The target was the peptidase S24/S26A/S26B/S26C domain-containing protein from Cyanobacteriota.

Target sequence: MKIKALNIKAGDRIVAYCNNKMQICTVKRILETNQSNVTLSVFTSEHYRSSVLRIIRFQWDALVDLAS

Starting nanobody, numbered sequentially along the chain: EVQLVESGGGVVQPGRSLRLSCAASGFTFSSYDMHWVRQAPGKGLEWIGNINTDGSTYYNPSLKSLVTISRDDSTNTLYLQMNSLRAEDTAIYYCARALVGRGPGGQLDFNLDSWGKGTLVTVSS

In silico complex, binder last:
């Protein structure tokens, strides 16, 4: 299922580009939404021992795949 | 060894300005985008903004009128200028180095792979 980036909520699991590959990311927080962009912090389930704050940015109208 | 050391924090009165510094070592500073992030007591991390290697800046829109990010590549130093400080600006302020990836549709990935220990700013009224 695809949603517009502006409709992403905290807790969503999305397929996004992170660490040079498309992978499942869990949305931790919506950092900012503006006219052009949605900025998110995310967690990847791939690296449970190496937690780094990840910030990703979409254009506001980008179509984003929900993972579940 | 990558090191980022923030300084300039302290107790300030509301309405005042404060300039934070981040001293970088152990990597080629001029080759990396740099970010400022803060964490208020009991709250999650809040992204303040970033400055790219070419000097372009991007800001959290809720803070854009209050902050300015700059860098001096000759001294390996990142700066955060904060104006008109308010009690809600009380936080630990971190600088971070970013690796930036570009995905499909122009999606950006900011991997903040190295962080300083933070400097505390307390705005007391």
């Amino acid at each position: 299922m695809k949603i517009k980036a502006l409709n992403i909520k905290a807790g969503d699991r999305i397929v996004a580009y992170c660490n040079n590959k498309m992978q499942i990311c869990t949305v931790k927080r919506i950092l900012e939404t503006n006219q052009s962009n949605v900025t998110l912090s995310v967690f990847t389930s791939e690296h449970y021992r190496s937690s780094v704050l990840r910030i990703i940015r979409f254009q506001w109208d980008a179509l984003v795949d929900l993972a579940s | 060894e990558v090191q980022l050391v923030e300084s300039g924090g302290g107790v300030v009165q509301p309405g005042r300005s404060l300039r934070l510094s981040c001293a970088a070592s152990g990597f080629t500073f001029s080759s990396y985008d740099m970010h400022w992030v803060r964490q208020a007591p009991g709250k999650g991390l809040e992204w303040i903004g970033n400055i790219n290697t070419d000097g372009s800046t991007y800001y959290n829109p809720s803070l854009k009128s209050l902050v300015t990010i700059s860098r001096d590549d000759s001294t390996n130093t990142l700066y955060l200028q904060m104006n008109s400080l308010r009690a809600e600006d009380t936080a630990i302020y971190y600088c971070a180095r970013a690796l930036v990836g570009r995905g499909p549709g122009g999606q950006l990935d900011f991997n903040l792979d190295s962080w300083g220990k933070g400097t505390l700013v307390t705005v007391s009224s």

All structures and binding effects here were predicted by a model, and experiments might show something different.

In the first step, N111D rendered the binder far more potent in its predicted binding to the target. The binder's N111, in the CDR3 loop, had rested against the target's R54, and the aspartate did the same. The two side chains are almost the same size, so a plausible benefit was the negative charge now lying beside a positive arginine. The interface also shifted elsewhere. In CDR2, the binder's Y58 came to lie against the target's E32 and N37, and the backbone of the binder's Y59 formed a hydrogen bond to E32, while framework residue W115 lost contact with the target's L53. Charge may therefore have been only part of the explanation. This variant became the best design so far.

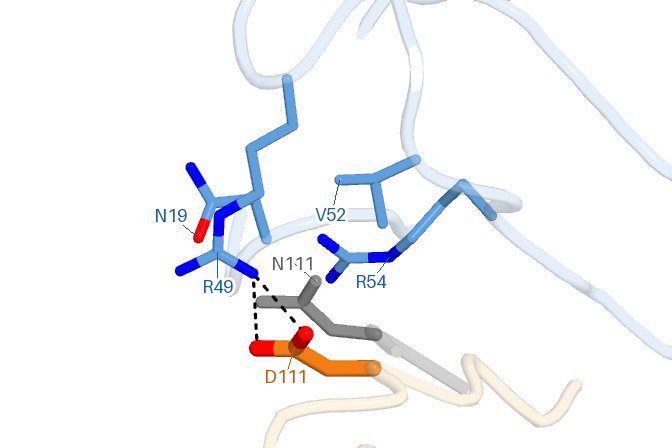
N111D beside target residues N19, R49, V52 and R54, with the old side chain in gray, the new one in orange and the target's residues in blue. These views use one predicted model apiece and draw its polar contacts as dashes; a bond that most other predictions lack is treated as absent in the text.

Introducing Y32F+D54G into the binder raised its predicted affinity. Neither position, 32 in CDR1 or 54 in CDR2, made a lasting contact with the target before or after, and the binder's Y58 lost its contact with the target's N37, so the contacts did not explain the gain. One change removed a hydroxyl group and the other traded a charge for backbone freedom, and either might have acted indirectly. Both were carried forward with N111D in the best design so far.

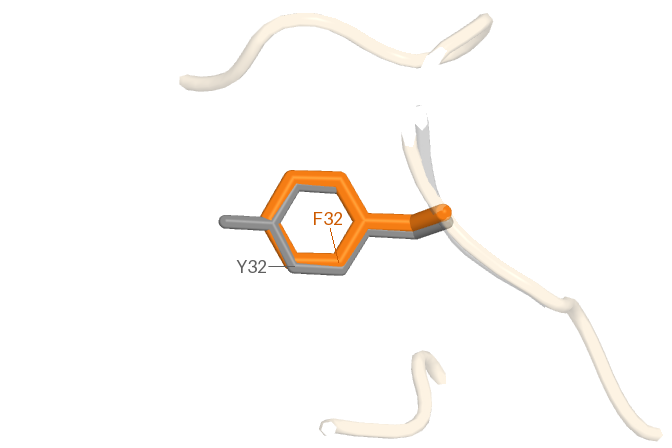
Y32F in the binder, with no target residue near enough to be drawn.

F110L likely disfavored complex formation, and by a wide margin in the prediction. The binder's F110, in CDR3, had shared a backbone hydrogen bond with the target's I55 and nestled against I55 and R57. With leucine, the model could not place the binder reliably. Leucine offers the same backbone groups and is also hydrophobic, which suggested that the broad, flat ring mattered for covering this patch of target strand. Phenylalanine was kept.

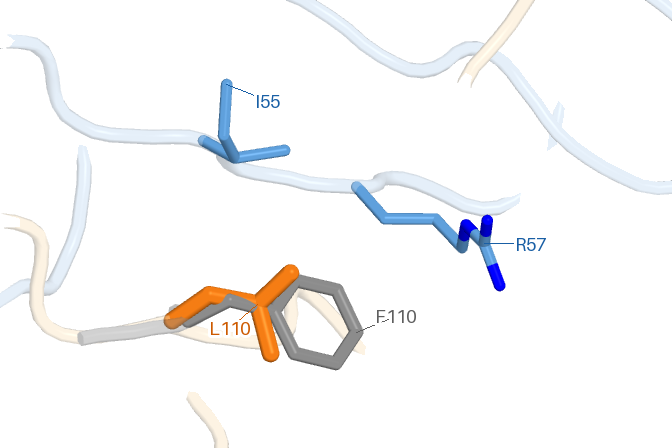
F110L next to the target's I55 and R57.

With D109E+D111N, the binder appeared in the model to bind far less tightly. Its D109, in CDR3, had sat against the target's C18 and I56, hydrogen-bonded to the backbone of N19 and formed a salt bridge with R54. Glutamate kept all of these except the salt bridge, and the asparagine restored at binder position 111 made no consistent contact. Both positions had thus let go of the target's R54, a plausible cause of the decline, although this step alone could not separate their effects. Neither change was retained.

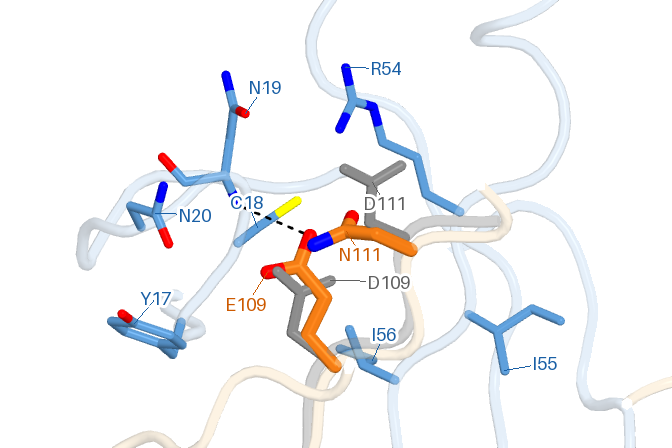
D109E+D111N among target residues Y17, C18, N19, N20, R54, I55 and I56.

The next step evaluated H35D+P104N, and this binder was predicted to bind much more weakly than the best design so far. The binder's H35, in CDR1, had only grazed the target's I55, whereas P104, in CDR3, had leaned on the target's Y17 and M22. No dependable complex emerged for the variant. Losing proline may have loosened the loop and removed a nonpolar contact, or a charge near I55 may have been costly. The pair was dropped.

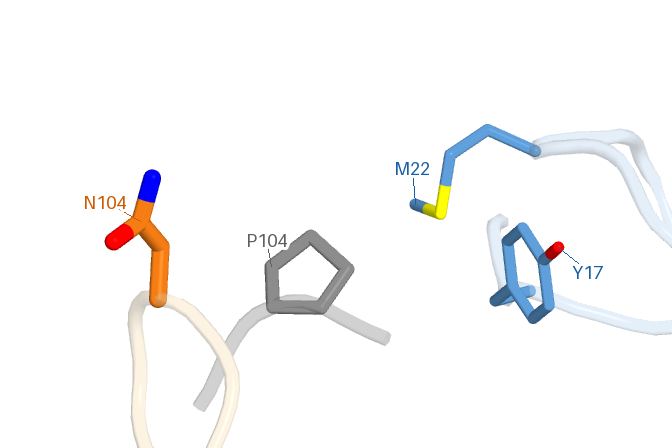
P104N beside the target's Y17 and M22.

H35S+D109I rendered the binder far less potent at binding in the model, and left its position on the target uncertain. Serine shortened a binder side chain that had just reached the target's I55. Isoleucine at 109 could in principle still pack, but its side chain could supply neither the hydrogen bond to the target's N19 nor the salt bridge to R54. That seemed the likelier problem, though H35S was not tested separately. The best design so far stood.

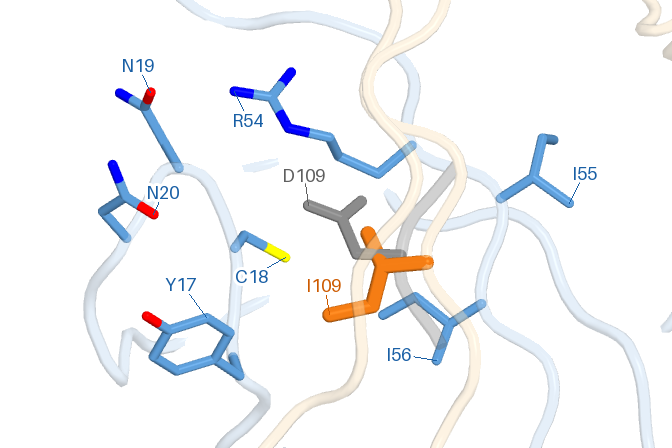
D109I with the surrounding target residues, including C18, N19, R54 and I56.

Introducing N50F+Y58H into the binder's CDR2 lowered its computed affinity. The binder's N50 had hydrogen-bonded to the target's R57, and phenylalanine merely lay against it. The binder's Y58 had touched the target's E32 and R57, while histidine gave up E32, stayed against R57 and added a hydrogen bond to it. In CDR3, L108 gained packing with the target's R57, and D109 lost its contact with the target's I56. The arginine still had a hydrogen-bond partner in CDR2, but the new arrangement apparently did not repay what was lost, and it was set aside.

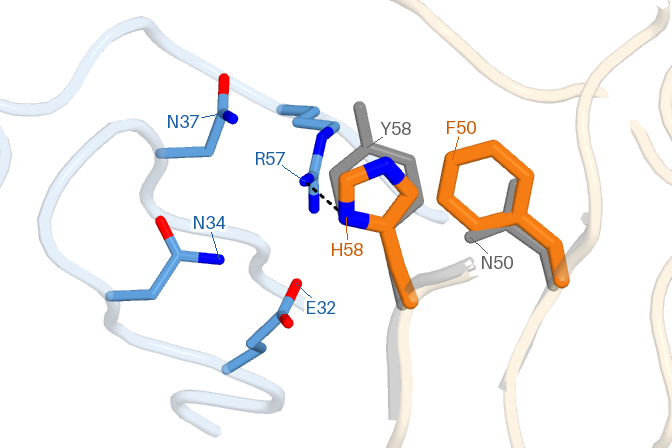
N50F+Y58H near target residues E32, N34, N37 and R57.

N52D+D111N likely left complex formation about unaffected, according to the prediction. Binder position 52, in CDR2, had no persistent target contact in either form, and position 111 lay against the target's R54 as either aspartate or asparagine. This complicated the first step, since undoing a large gain cost little here. N52D may have compensated, or the charge at 111 may have mattered less in this sequence, but the contacts did not settle it. The best design so far kept N52 and D111.

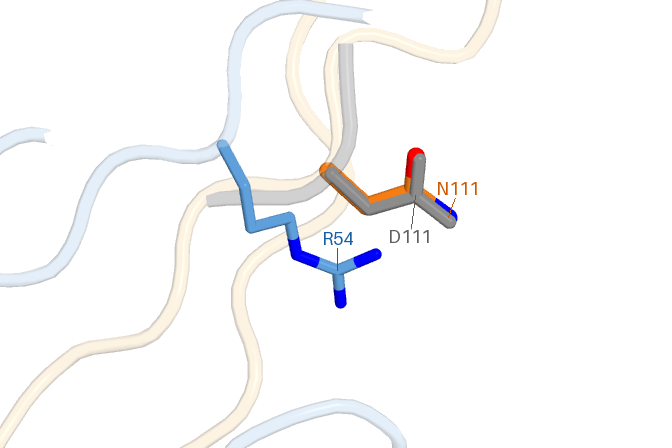
D111N beside the target's R54.

With H35Y+L108F, the modelled binder appeared to bind much less tightly. Its L108, in CDR3, had been joined to the target's R57 by a hydrogen bond between backbones, and its H35 had brushed the target's I55. The variant had no trustworthy bound structure to inspect. Both replacements were larger, so crowding near I55 or a disturbed backbone pairing was possible, but neither change could be singled out. Both were discarded.

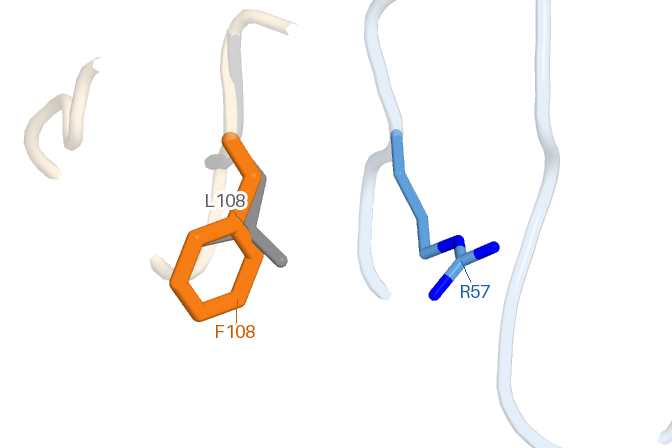
L108F alongside the target's R57.

D109N was evaluated next, and this binder was expected to bind far more weakly than the best design so far. Asparagine preserves the size of aspartate and can still accept a hydrogen bond, as D109 had from the backbone of the target's N19. It lacks the charge needed for a salt bridge with the target's R54, however. The model found no convincing placement after this small substitution, which pointed to the charge as important. Aspartate stayed.

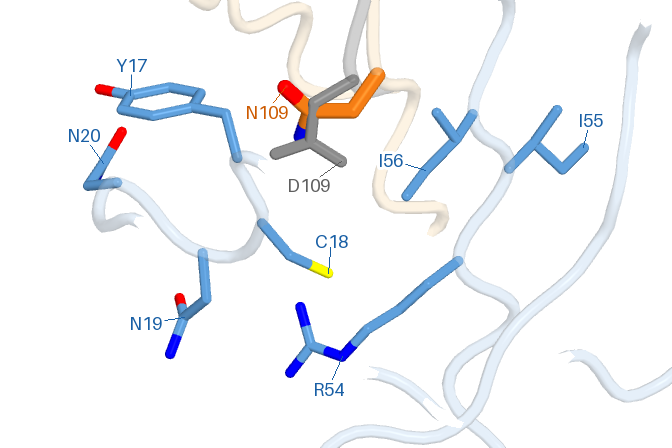
D109N amid the target's Y17, C18, N19, N20, R54, I55 and I56.

G103I+Q107Y rendered the binder much less potent in predicted binding. In CDR3, Q107 had hydrogen-bonded to the backbone of the target's Y17 and lain against Y17 and F58, while G103 had only skimmed Y17. How the variant would sit was unclear. Tyrosine may have been unable to reproduce the amide's hydrogen bond, and a branched isoleucine in place of glycine may have restricted the loop. Neither was carried forward.

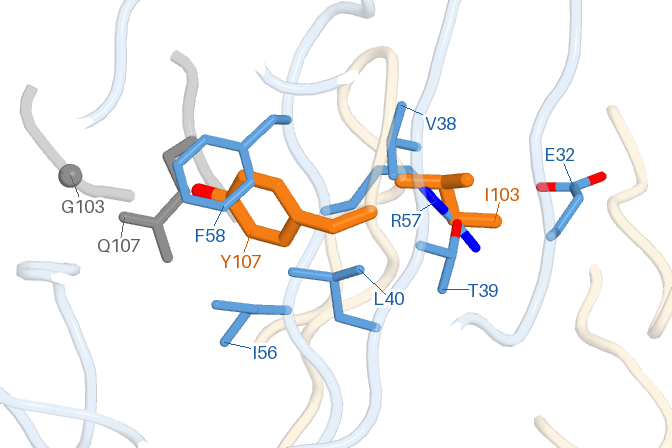
G103I+Q107Y laid onto the earlier design's pose, with target residues including E32, T39, I56, R57 and F58.

Introducing Q107W into the binder sharply lowered its predicted affinity, and no reliable bound arrangement was found. Tryptophan might seem a natural partner for the target's aromatic Y17 and F58, but the binder's glutamine had also reached the backbone of Y17 with its amide. The result suggested that the site suited a slim polar side chain better than a bulky ring system. Glutamine was retained.

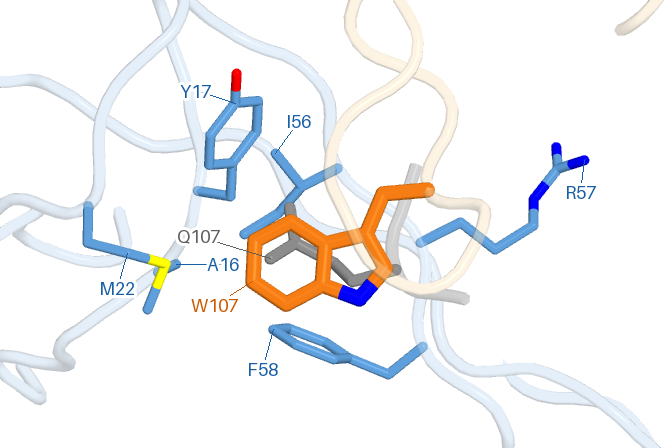
Q107W near target residues A16, Y17, M22, I56, R57 and F58.

Q107I+D109N likely disfavored complex formation, with a large predicted loss. Isoleucine removed the binder amide that had bonded to the backbone of the target's Y17, and asparagine removed the charge that had paired with the target's R54. The model could not dock the variant with confidence. Because D109N alone had already caused a large decline, this step said little about isoleucine at 107. The pair was not adopted.

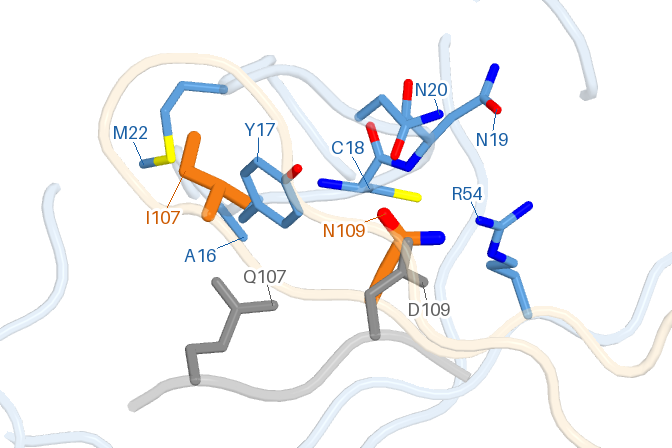
Q107I+D109N superimposed on the earlier design's pose, with target residues including Y17, C18, N19 and R54.

With G103N+L108I, the binder appeared far less tightly bound in the prediction. Its G103 had made only a glancing contact with the target's Y17, and its L108 had bonded to the target's R57 through the backbone. With no credible structure for the new complex, contacts offered little explanation. Replacing glycine narrows the available backbone angles, and isoleucine branches closer to the backbone than leucine does, so either might have reshaped CDR3. Both changes were left behind.

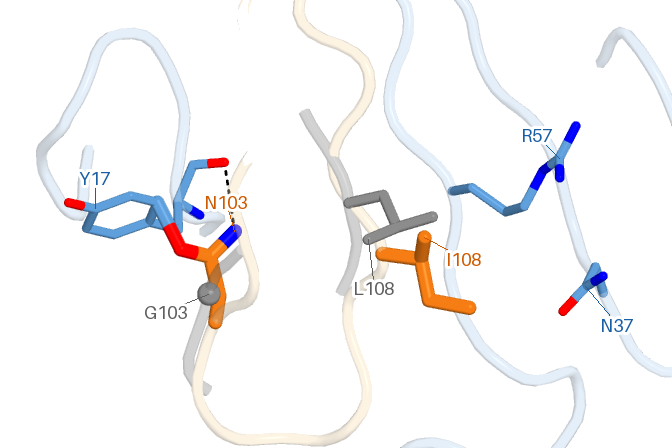
G103N+L108I with the target's Y17, N37 and R57.

The following step evaluated L112G, giving a binder computed to bind much more weakly than the best design so far. The binder's L112, in CDR3, had touched the target's L53 and I55 only lightly, yet without it the model settled on no clear binding mode. Such faint contacts hardly explained the loss. Leucine may have supported the loop's shape, whereas glycine would leave a gap and add flexibility. L112 remained.

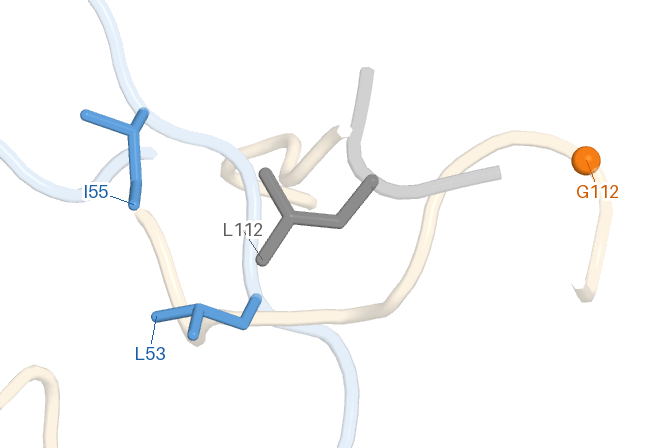
L112G overlaid on the earlier design's pose, beside the target's L53 and I55.

D109E rendered the binder far less potent in computed binding. Glutamate still lay against the target's C18 and I56 and bonded to the backbone of N19, but the salt bridge to R54 disappeared, and the binder's D111 lost contact with R54 too. This change was thus enough for a large loss without the D111N that had accompanied it earlier. Since the charge was unchanged, the extra methylene group probably put the carboxylate out of position. The shorter aspartate was kept.

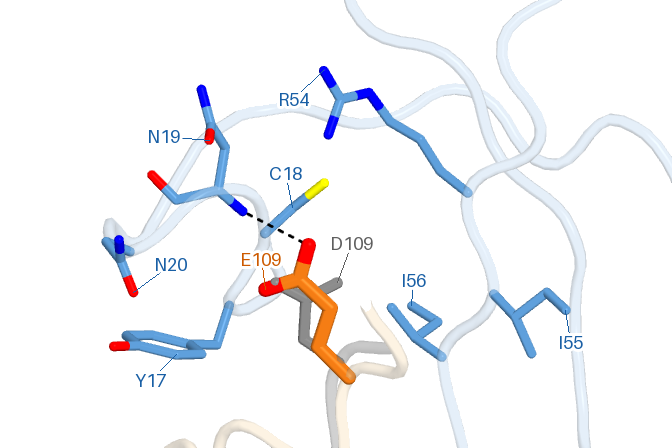
D109E among target residues Y17, C18, N19, N20, R54, I55 and I56.

Introducing Q107N+D111N into the binder greatly lowered its modelled affinity. The binder's N107 preserved the hydrogen bond to the backbone of the target's Y17 and the packing with Y17 and F58. Its N111 still met the target's R54, and its D109 even gained contact with Y17, so the contacts did not account for the outcome. A shorter amide at 107 might have strained the loop, but the lost charge at 111 could also have contributed. The best design so far was unchanged.

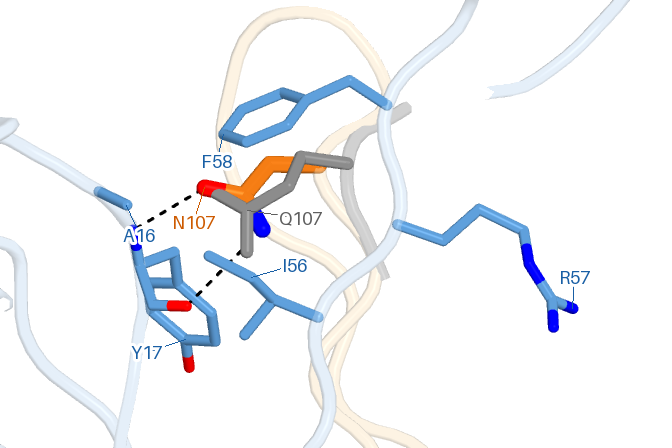
Q107N beside the target's A16, Y17, I56, R57 and F58.

Q107P+D109E likely disfavored complex formation, strongly so in the model, which gave no secure placement. Proline at binder position 107 would constrain the backbone and could not make glutamine's hydrogen bond to the target's Y17. Glutamate at 109 had already cost the salt bridge with the target's R54 when tried alone, so proline's share of the loss was unknown. Neither change was kept.

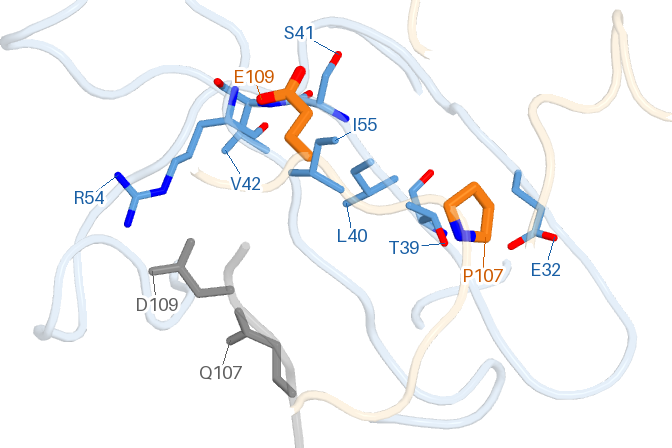
Q107P+D109E laid onto the earlier design's pose, with target residues including E32, T39, R54 and I55.

The best design overall carried Y32F+D54G+N111D. It was predicted to bind far better than the starting nanobody, and its interface was modelled with moderate confidence.

Final sequence: EVQLVESGGGVVQPGRSLRLSCAASGFTFSSFDMHWVRQAPGKGLEWIGNINTGGSTYYNPSLKSLVTISRDDSTNTLYLQMNSLRAEDTAIYYCARALVGRGPGGQLDFDLDSWGKGTLVTVSS

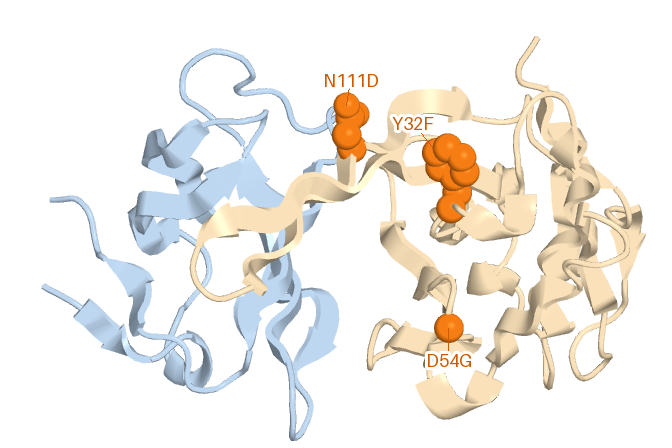
The whole final complex, with the target in pale blue, the binder in pale orange and the side chains that differ from the start as orange spheres.

The predictions favored a binder whose CDR3 ran along a target strand, with the backbones of L108 and F110 bonded to the target's R57 and I55. The clearest side-chain preferences were an aromatic ring at binder position 110 and aspartate at 109, where both charge and length seemed necessary to engage the target's R54. Aspartate at 111 was also favored beside that arginine, though less consistently. Glutamine suited binder position 107, against the target's Y17 and F58, and leucine was preferred to glycine at 112 despite its light contacts.

Around this core, the binder's P104 covered the target's Y17 and M22, and its N50, Y58 and Y59 engaged the target's R57 and E32. Framework residues V37, W47 and P61, which were never varied, supplied nonpolar surface for the target's L53, I55 and L31. The predictions argued against lengthening or neutralizing the binder's D109, putting a bulky ring at 107, or shrinking F110 or L112. They also suggested caution at binder positions 35, 50, 58, 103, 104 and 108, although those were only ever changed in pairs.